The binder covers a surface of the bacterial UPF0235 protein E6K71_10640 that is made mostly of strands and the loops between them. Lysine and arginine side chains line the strands, alongside an exposed methionine and an acidic loop. The binder is an antibody Fv, with its heavy and light chains each numbered sequentially rather than by an antibody scheme.

Target sequence: MRLKLRVTPKSRADEIVGMREDGALHVRVSAAPESGKANDAVIRLLRQVLGLPGSAVRLKAGASSRDKWVELDGIDAAELTRRLGTDRT

Starting design: VH: QVQLQQPGAELVKPGASVRLSCKASGYTFEDYAIYWVRQRPGQGLQSIGGIYLELDLKNFNERFKTKATLTVDKSSSIAYLQLNSLTSEDSAVYYCTRTGPASPDSKDYYWGQGTLVTVSA VL: DIQMTQTTSSLSASLGDRVTISCRASQDIDDELNWYQQKPDGTVKLLIYYANNLQSGVSSRFSGSGSGTDYSLTIKNLEQEDIATYFCQQSYQTSSTFGGGTKLEIK

The two are predicted to dock like this:
Amino acid sequence: MRLKLRVTPKSRADEIVGMREDGALHVRVSAAPESGKANDAVIRLLRQVLGLPGSAVRLKAGASSRDKWVELDGIDAAELTRRLGTDRT
Amino acid sequence: QVQLQQPGAELVKPGASVRLSCKASGYTFEDYAIYWVRQRPGQGLQSIGGIYLELDLKNFNERFKTKATLTVDKSSSIAYLQLNSLTSEDSAVYYCTRTGPASPDSKDYYWGQGTLVTVSA
Amino acid sequence: DIQMTQTTSSLSASLGDRVTISCRASQDIDDELNWYQQKPDGTVKLLIYYANNLQSGVSSRFSGSGSGTDYSLTIKNLEQEDIATYFCQQSYQTSSTFGGGTKLEIK
């Protein structure tokens, strides 16, 4: 499945903030945006929070942007919402 | 072309409920979030909450989490805002809006024309 | 919640003028700031996103600036169609908040 992200680098900690009103999941990482460090931190955080193997989270678009799209394997929308701890529709 | 169609007005009594519709067209409905904003007379805008169709998720402004219910009919491409236990303070224009998916290169924002809700005894 | 303050509630200017509308956040919002135009008929349009990015289809007469807690919208070469109320919005939190608006009138 595809997941839209808004990423804030140089934050105090790596955390999932929640779903934004624009439909992107807001993610904060402490890593700087340079040299792909923020991208690696985002992927690592999503793998950890969602319990997914390393190749199951892939950056698909927005490598140099705060607006990113990732592909998630082995998870559907219902399971994603459960693991994020957010309310379902 | 993207359009969000809302009825022009609703007249309701205090204590009642109302369900406001937002008919989306001109795009793939399930690919975007719909969120709702209200504007009381002579006031600024207040965010109510959003529904994220791809993820079946809701996010409410804390003030509205018991006042409002968000639902969709995916087959008809209609988003709904239900307002409960209406008082005169709920009299406002209610807008539906669509944002996302934002591409890395642009933001696509669209607003409905708004529905005027009047709560009167 | 983050409070967004537009201290100027109304502003009068002449055609061709340059005007600046200010918006202050109660905390740093890391450029997660949008500007909207609401015409007298109630229609709303996004002008600026992420503090200084011009939305597609919006006149280059509009520009955004600022950072941290202090942000501004500038309209140059003011035209009759610019009569509207202008709102800032923070999108830093999962629940956004709006400024109270600045009504622009042409004298």

All structures here are computer models, and every effect on binding is predicted from them rather than measured. Each step makes one or more replacements in the baseline, the best design so far, and is compared with it.

## Step 1: Heavy positions 51 and 59

Heavy Ile51Val and Asn59Asp are made together in CDR-H2. Ile51 has no steady target contact, while Asn59 hydrogen-bonds to the backbone of target Met19. Carrying both, the binder is predicted to be greatly impaired in binding. No reliable pose emerges. A new negative charge at the interface may be unwelcome, but neither replacement is tested alone.

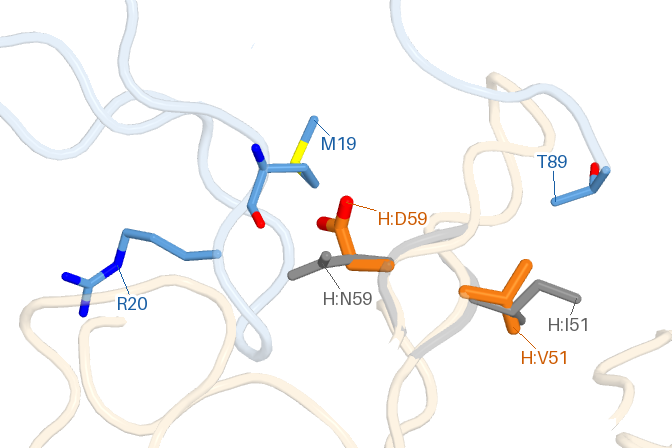
Heavy Asn59Asp and Ile51Val, laid onto the earlier design's pose near target Met19, Arg20 and Thr89, with old side chains gray, new ones orange and target residues blue. These views use one predicted model apiece and draw its polar contacts as dashes; a bond that most other predictions lack is treated as absent in the text.

## Step 2: Light position 32

Light Glu32Asp shortens a CDR-L1 side chain that forms salt bridges with target Arg6 and Arg20. In this variant, the predicted bond with the target is about as strong as in the baseline. Asp32 keeps only Arg20, while heavy Asp56 picks up target Arg88. The Arg6 bridge appears dispensable, but the starting design remains the baseline.

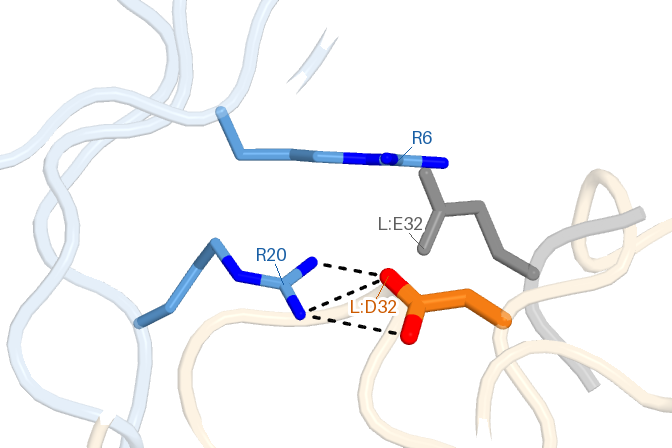
Light Glu32Asp with target Arg6 and Arg20.

## Step 3: Light position 96

Light Ser96Asp replaces a CDR-L3 serine that hydrogen-bonds to target Glu21 through both backbone and side chain. The modelled interaction is far weaker than that of the baseline, and the binder finds no dependable placement. Aspartate is larger, lacks the hydroxyl donor and brings negative charge up to a glutamate, all of which probably suit this spot poorly.

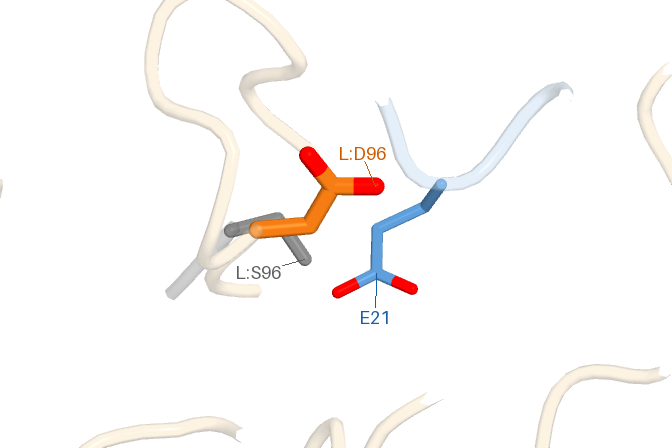
Light Ser96Asp with target Glu21.

## Step 4: Heavy positions 33 and 56

Heavy Ala33Ser accompanies heavy Asp56Leu. Ala33, in CDR-H1, grazes target Glu21, Asp22 and Gly23, while Asp56, in CDR-H2, has no regular partner. Predicted binding is essentially unchanged, and the baseline stands. Ser33 hydrogen-bonds to the target Gly23 backbone and Leu56 stays uninvolved. Losses elsewhere, including the salt bridge from heavy Lys107 to target Asp67, may offset the new bond.

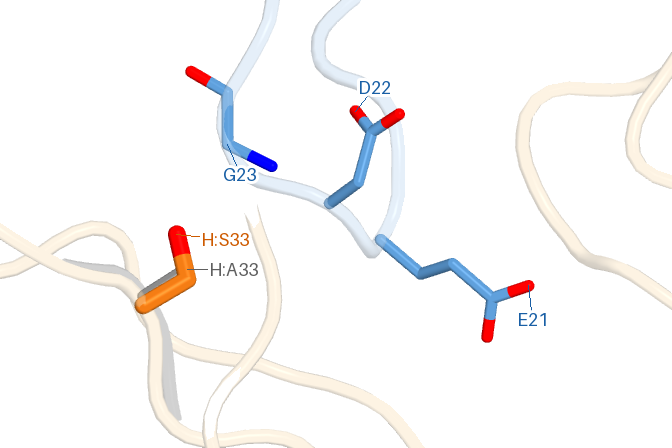
Heavy Ala33Ser with target Glu21, Asp22 and Gly23.

## Step 5: Heavy position 101

Heavy Pro101Ile replaces a CDR-H3 proline that rests against target Lys4. In this variant, the bond with the target is predicted to be stronger, making it the new baseline.

Ile101 packs against target Asp67 and hydrogen-bonds to target Lys4 through its backbone. Heavy Asp105 also gains a backbone hydrogen bond to Asp67, despite their like charges, while heavy Lys107 loses its bridge there. Proline's ring restricts the backbone, so removing it plausibly lets the loop settle into a better fit.

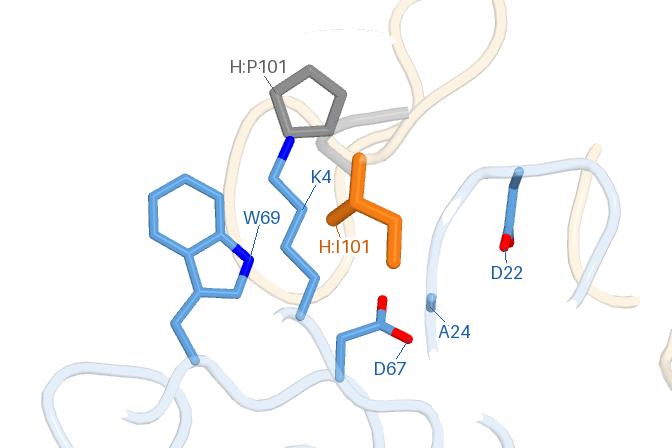
Heavy Pro101Ile with target Lys4, Asp22, Ala24, Asp67 and Trp69.

## Step 6: Heavy position 100

Heavy Gly100Tyr changes the neighbouring residue, which only brushes target Asp22. The binder is expected to form a much weaker interaction than the baseline does, and its position becomes uncertain. There may be no room for an aromatic ring, or the loop may need a backbone shape that glycine adopts most easily.

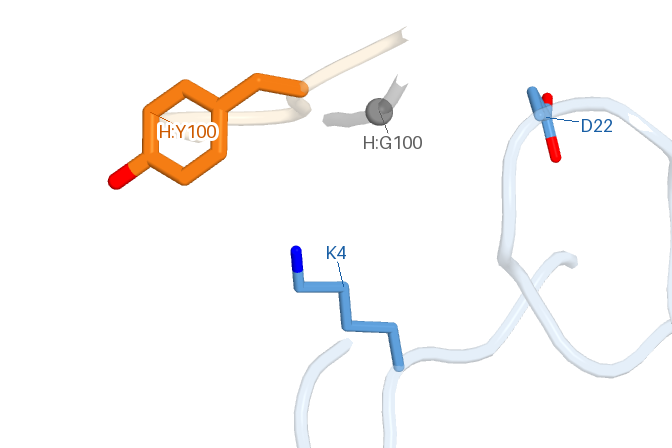
Heavy Gly100Tyr with target Lys4 and Asp22.

## Step 7: Heavy positions 99 and 107

Heavy Thr99Ile and Lys107Leu both alter CDR-H3. Thr99 hydrogen-bonds to the target Glu21 backbone, and Lys107 now forms a salt bridge with target Asp22 while lying near the like-charged target Arg20. Carrying the pair, the binder is impaired in predicted binding.

Ile99 packs against Asp22, Leu107 hardly reaches it, and heavy Asp31 loses its backbone bond to target Lys4. Giving up polar partners around an acidic loop is a plausible cost, though the replacements' effects cannot be separated.

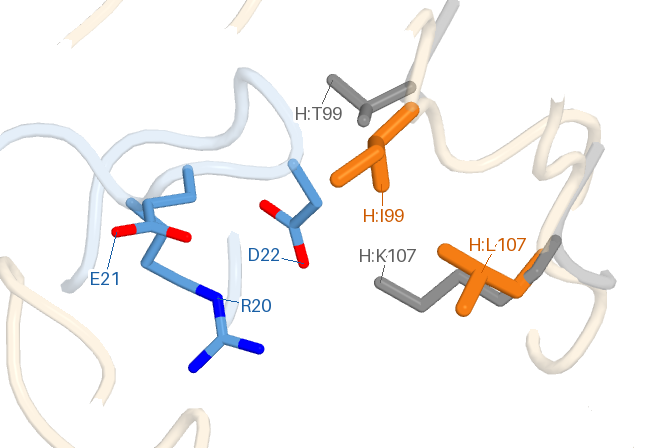
Heavy Thr99Ile and Lys107Leu with target Arg20, Glu21 and Asp22.

## Step 8: Heavy positions 102 and 105

Heavy Ala102Trp is combined with heavy Asp105Asn, again in CDR-H3. Ala102 skims target Trp69. Asp105 hydrogen-bonds to target Ser65 and, through its backbone, to the like-charged target Asp67. The computed bond with the target is far weaker than in the baseline, with no trustworthy pose. Asparagine should ease the repulsion, so crowding by tryptophan is a reasonable but unproven explanation.

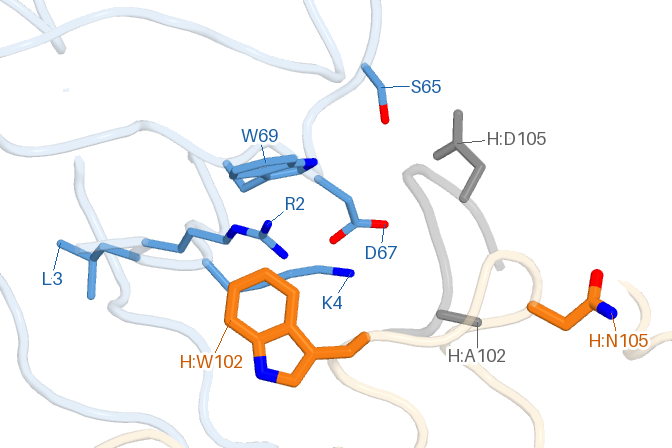
Heavy Ala102Trp and Asp105Asn with target Arg2, Lys4, Ser65, Asp67 and Trp69.

## Step 9: Heavy position 99 and light position 32

Heavy Thr99Tyr is paired with light Glu32Asp. Thr99 bonds to the target Glu21 backbone, and Glu32 bridges target Arg6 and Arg20. The predicted interaction is weaker than that of the baseline.

Tyr99 lies against target Glu21 and Asp22, Asp32 retains only Arg20, and heavy Asp105 loses its bonds to target Ser65 and Asp67. Since Glu32Asp alone changed little earlier, the likelier cause is the bulky tyrosine disturbing CDR-H3.

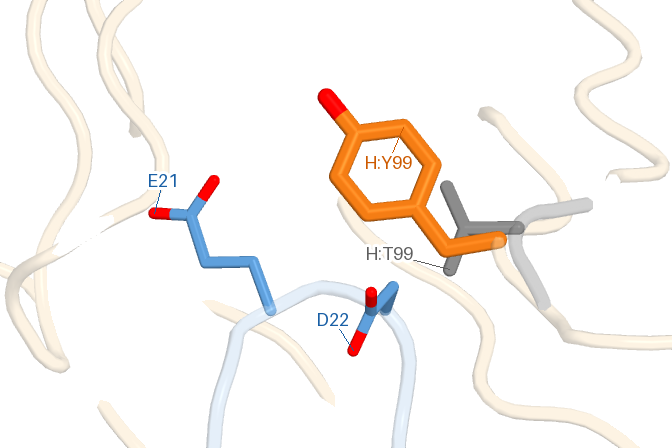
Heavy Thr99Tyr with target Glu21 and Asp22.

## Step 10: Light positions 32 and 53

Light Glu32Asp now comes with light Asn53Lys. Glu32 pairs with target Arg6 and Arg20, while Asn53, in CDR-L2, makes no lasting contact. Carrying both, the binder is predicted to be improved in binding, and both enter the baseline.

Asp32 again holds only Arg20, and Lys53 finds no steady partner. The contacts do not explain the gain. Glu32Asp was neutral in a different baseline, so Lys53 cannot simply take the credit.

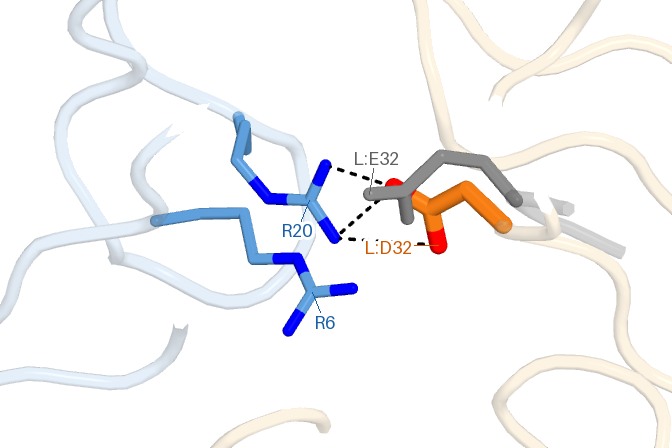
Light Glu32Asp with target Arg6 and Arg20.

## Step 11: Heavy position 59 and light position 96

Heavy Asn59Asp is joined by light Ser96Arg. Asn59 now only grazes target Met19, and Ser96 still hydrogen-bonds to target Glu21. The modelled bond with the target is much weaker than in the baseline, and no convincing pose forms. Arginine complements glutamate in charge but may be too long for the space serine fills. Asp59 was also present in an earlier large loss, so either could be responsible.

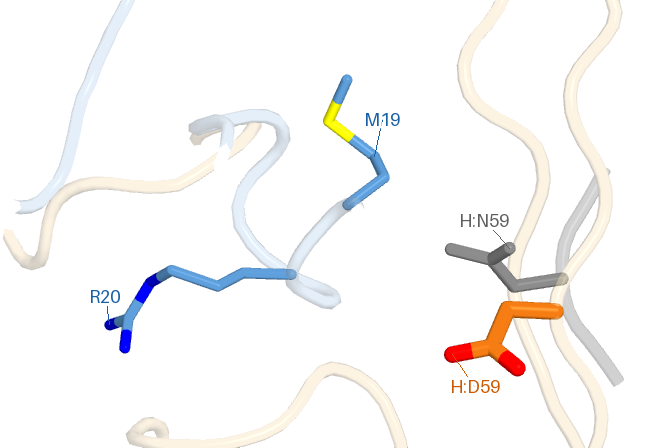
Heavy Asn59Asp, laid onto the earlier design's pose, with target Met19 and Arg20.

## Step 12: Heavy position 33

Heavy Ala33Ser is made alone, where alanine lightly touches target Glu21, Asp22 and Gly23. The predicted interaction roughly matches that of the baseline, which is kept. Ser33 makes the same faint contacts without a hydrogen bond, suggesting that either small side chain fits.

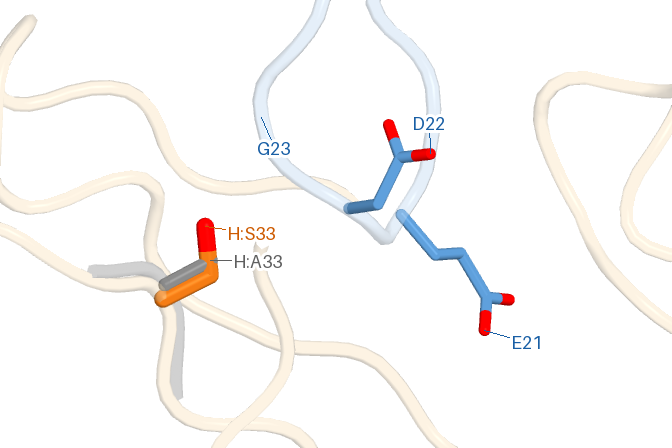
Heavy Ala33Ser with target Glu21, Asp22 and Gly23.

## Step 13: Heavy position 101 and light position 50

Heavy Ile101Arg is combined with light Tyr50His. Ile101 makes its backbone bond to target Lys4 and leans on target Asp67. Tyr50, in CDR-L2, packs against target Arg6 and Asp67 and hydrogen-bonds to the latter. Predicted binding is severely impaired, and the binder has no well-defined placement. Arginine may repel Lys4, and the shorter histidine may not reach Asp67, but the pair does not show which matters.

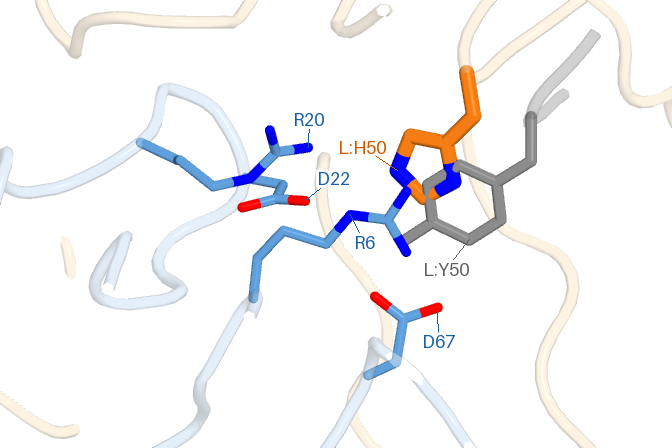
Light Tyr50His with target Arg6, Arg20, Asp22 and Asp67.

## Step 14: Heavy position 106 and light position 89

Heavy Ser106Gly, in CDR-H3, accompanies light Gln89Asn, in CDR-L3. Ser106 brushes target Asp67, and Gln89 brushes target Glu21. In this variant, the bond with the target is expected to be far weaker than in the baseline.

Neither new residue keeps a steady contact. Although some contacts form elsewhere, heavy Ser47 loses its hydrogen bond to target Glu21 and heavy Tyr109 leaves target Asp22. One or both of the original residues may help shape the site that receives the acidic loop.

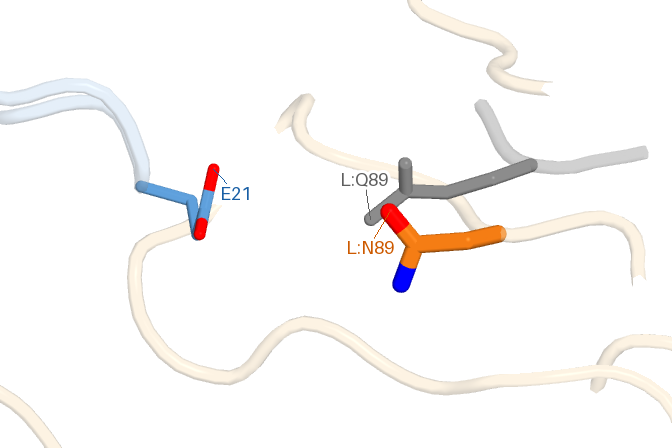
Light Gln89Asn with target Glu21.

## Step 15: Heavy position 52 and light position 55

Heavy Tyr52Ile is paired with light Gln55His. Tyr52, in CDR-H2, packs against target Met19 and Gly23 and hydrogen-bonds to the Gly23 backbone. Gln55, in CDR-L2, has no consistent contact. The binder forms a predicted interaction stronger than that of the baseline, and both replacements are carried forward.

Ile52 keeps the packing without the hydrogen bond, while His55 stays uninvolved. Heavy Leu57 gains contact with target Met19, and heavy Ile101 trades target Asp67 for Asp22. A compact hydrophobic side chain may fit better around the methionine, though neither replacement is isolated.

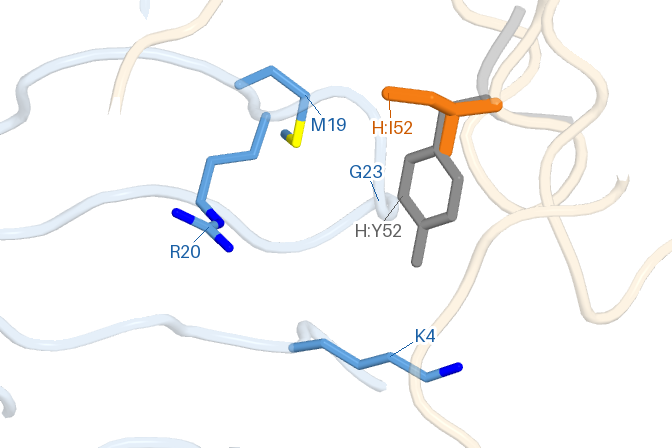
Heavy Tyr52Ile with target Lys4, Met19, Arg20 and Gly23.

## Step 16: Heavy positions 33 and 99

Heavy Ala33Ser and Thr99Ile are made together. Ala33 grazes target Glu21, and Thr99 hydrogen-bonds to that residue's backbone. Predicted binding is about unchanged, so the baseline stays.

Ser33 takes over bonding to the Glu21 backbone, while Ile99 packs against target Glu21 and Asp22. Serine may be compensating for the lost threonine hydroxyl. Alternatively, isoleucine may be harmless here, and the loss in step 7 may have come from Lys107Leu.

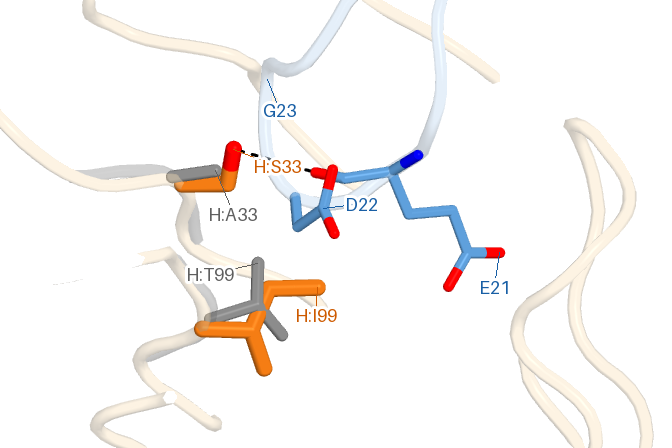
Heavy Thr99Ile and Ala33Ser with target Glu21, Asp22 and Gly23.

## What the target wants

The best design comes from step 15 and is predicted to bind far better than the start, with a confidently modelled interface. It carries heavy Tyr52Ile and Pro101Ile, and light Glu32Asp, Asn53Lys and Gln55His.

Final design: VH: QVQLQQPGAELVKPGASVRLSCKASGYTFEDYAIYWVRQRPGQGLQSIGGIILELDLKNFNERFKTKATLTVDKSSSIAYLQLNSLTSEDSAVYYCTRTGIASPDSKDYYWGQGTLVTVSA VL: DIQMTQTTSSLSASLGDRVTISCRASQDIDDDLNWYQQKPDGTVKLLIYYANKLHSGVSSRFSGSGSGTDYSLTIKNLEQEDIATYFCQQSYQTSSTFGGGTKLEIK

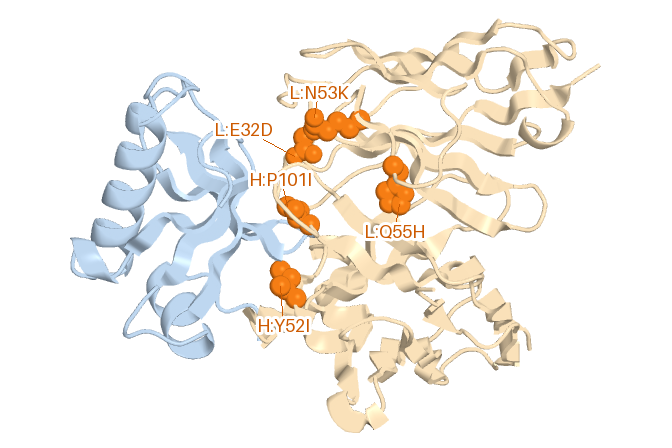
The whole final complex, with the target pale blue, the binder pale orange and side chains that differ from the start as orange spheres.

The predictions favor a close, polar setting for target Glu21, with small hydrogen-bonding side chains at light Ser96 and heavy Ser47 and Thr99, and packing from heavy Tyr35. Target Met19 sits among hydrophobic partners, heavy Ile52, Leu55 and Leu57. On the strands, acidic residues meet the target's positive charges: light Asp32 pairs with Arg20, light Asp30 with Arg66, and heavy Glu54 with Arg2 and Lys4. Light Tyr50 and Tyr92 combine packing with hydrogen bonds to target Asp67 and Arg28, respectively.

In CDR-H3, the models prefer isoleucine to proline at heavy 101, where the backbone reaches target Lys4. They argue against aspartate at light 96 and a bulky ring at heavy 100. With less certainty, because these replacements came in pairs, they also discourage large aromatics at heavy 99 and 102, aspartate at heavy 59, arginine at heavy 101 or light 96, and shortening heavy Ser106 or light Gln89.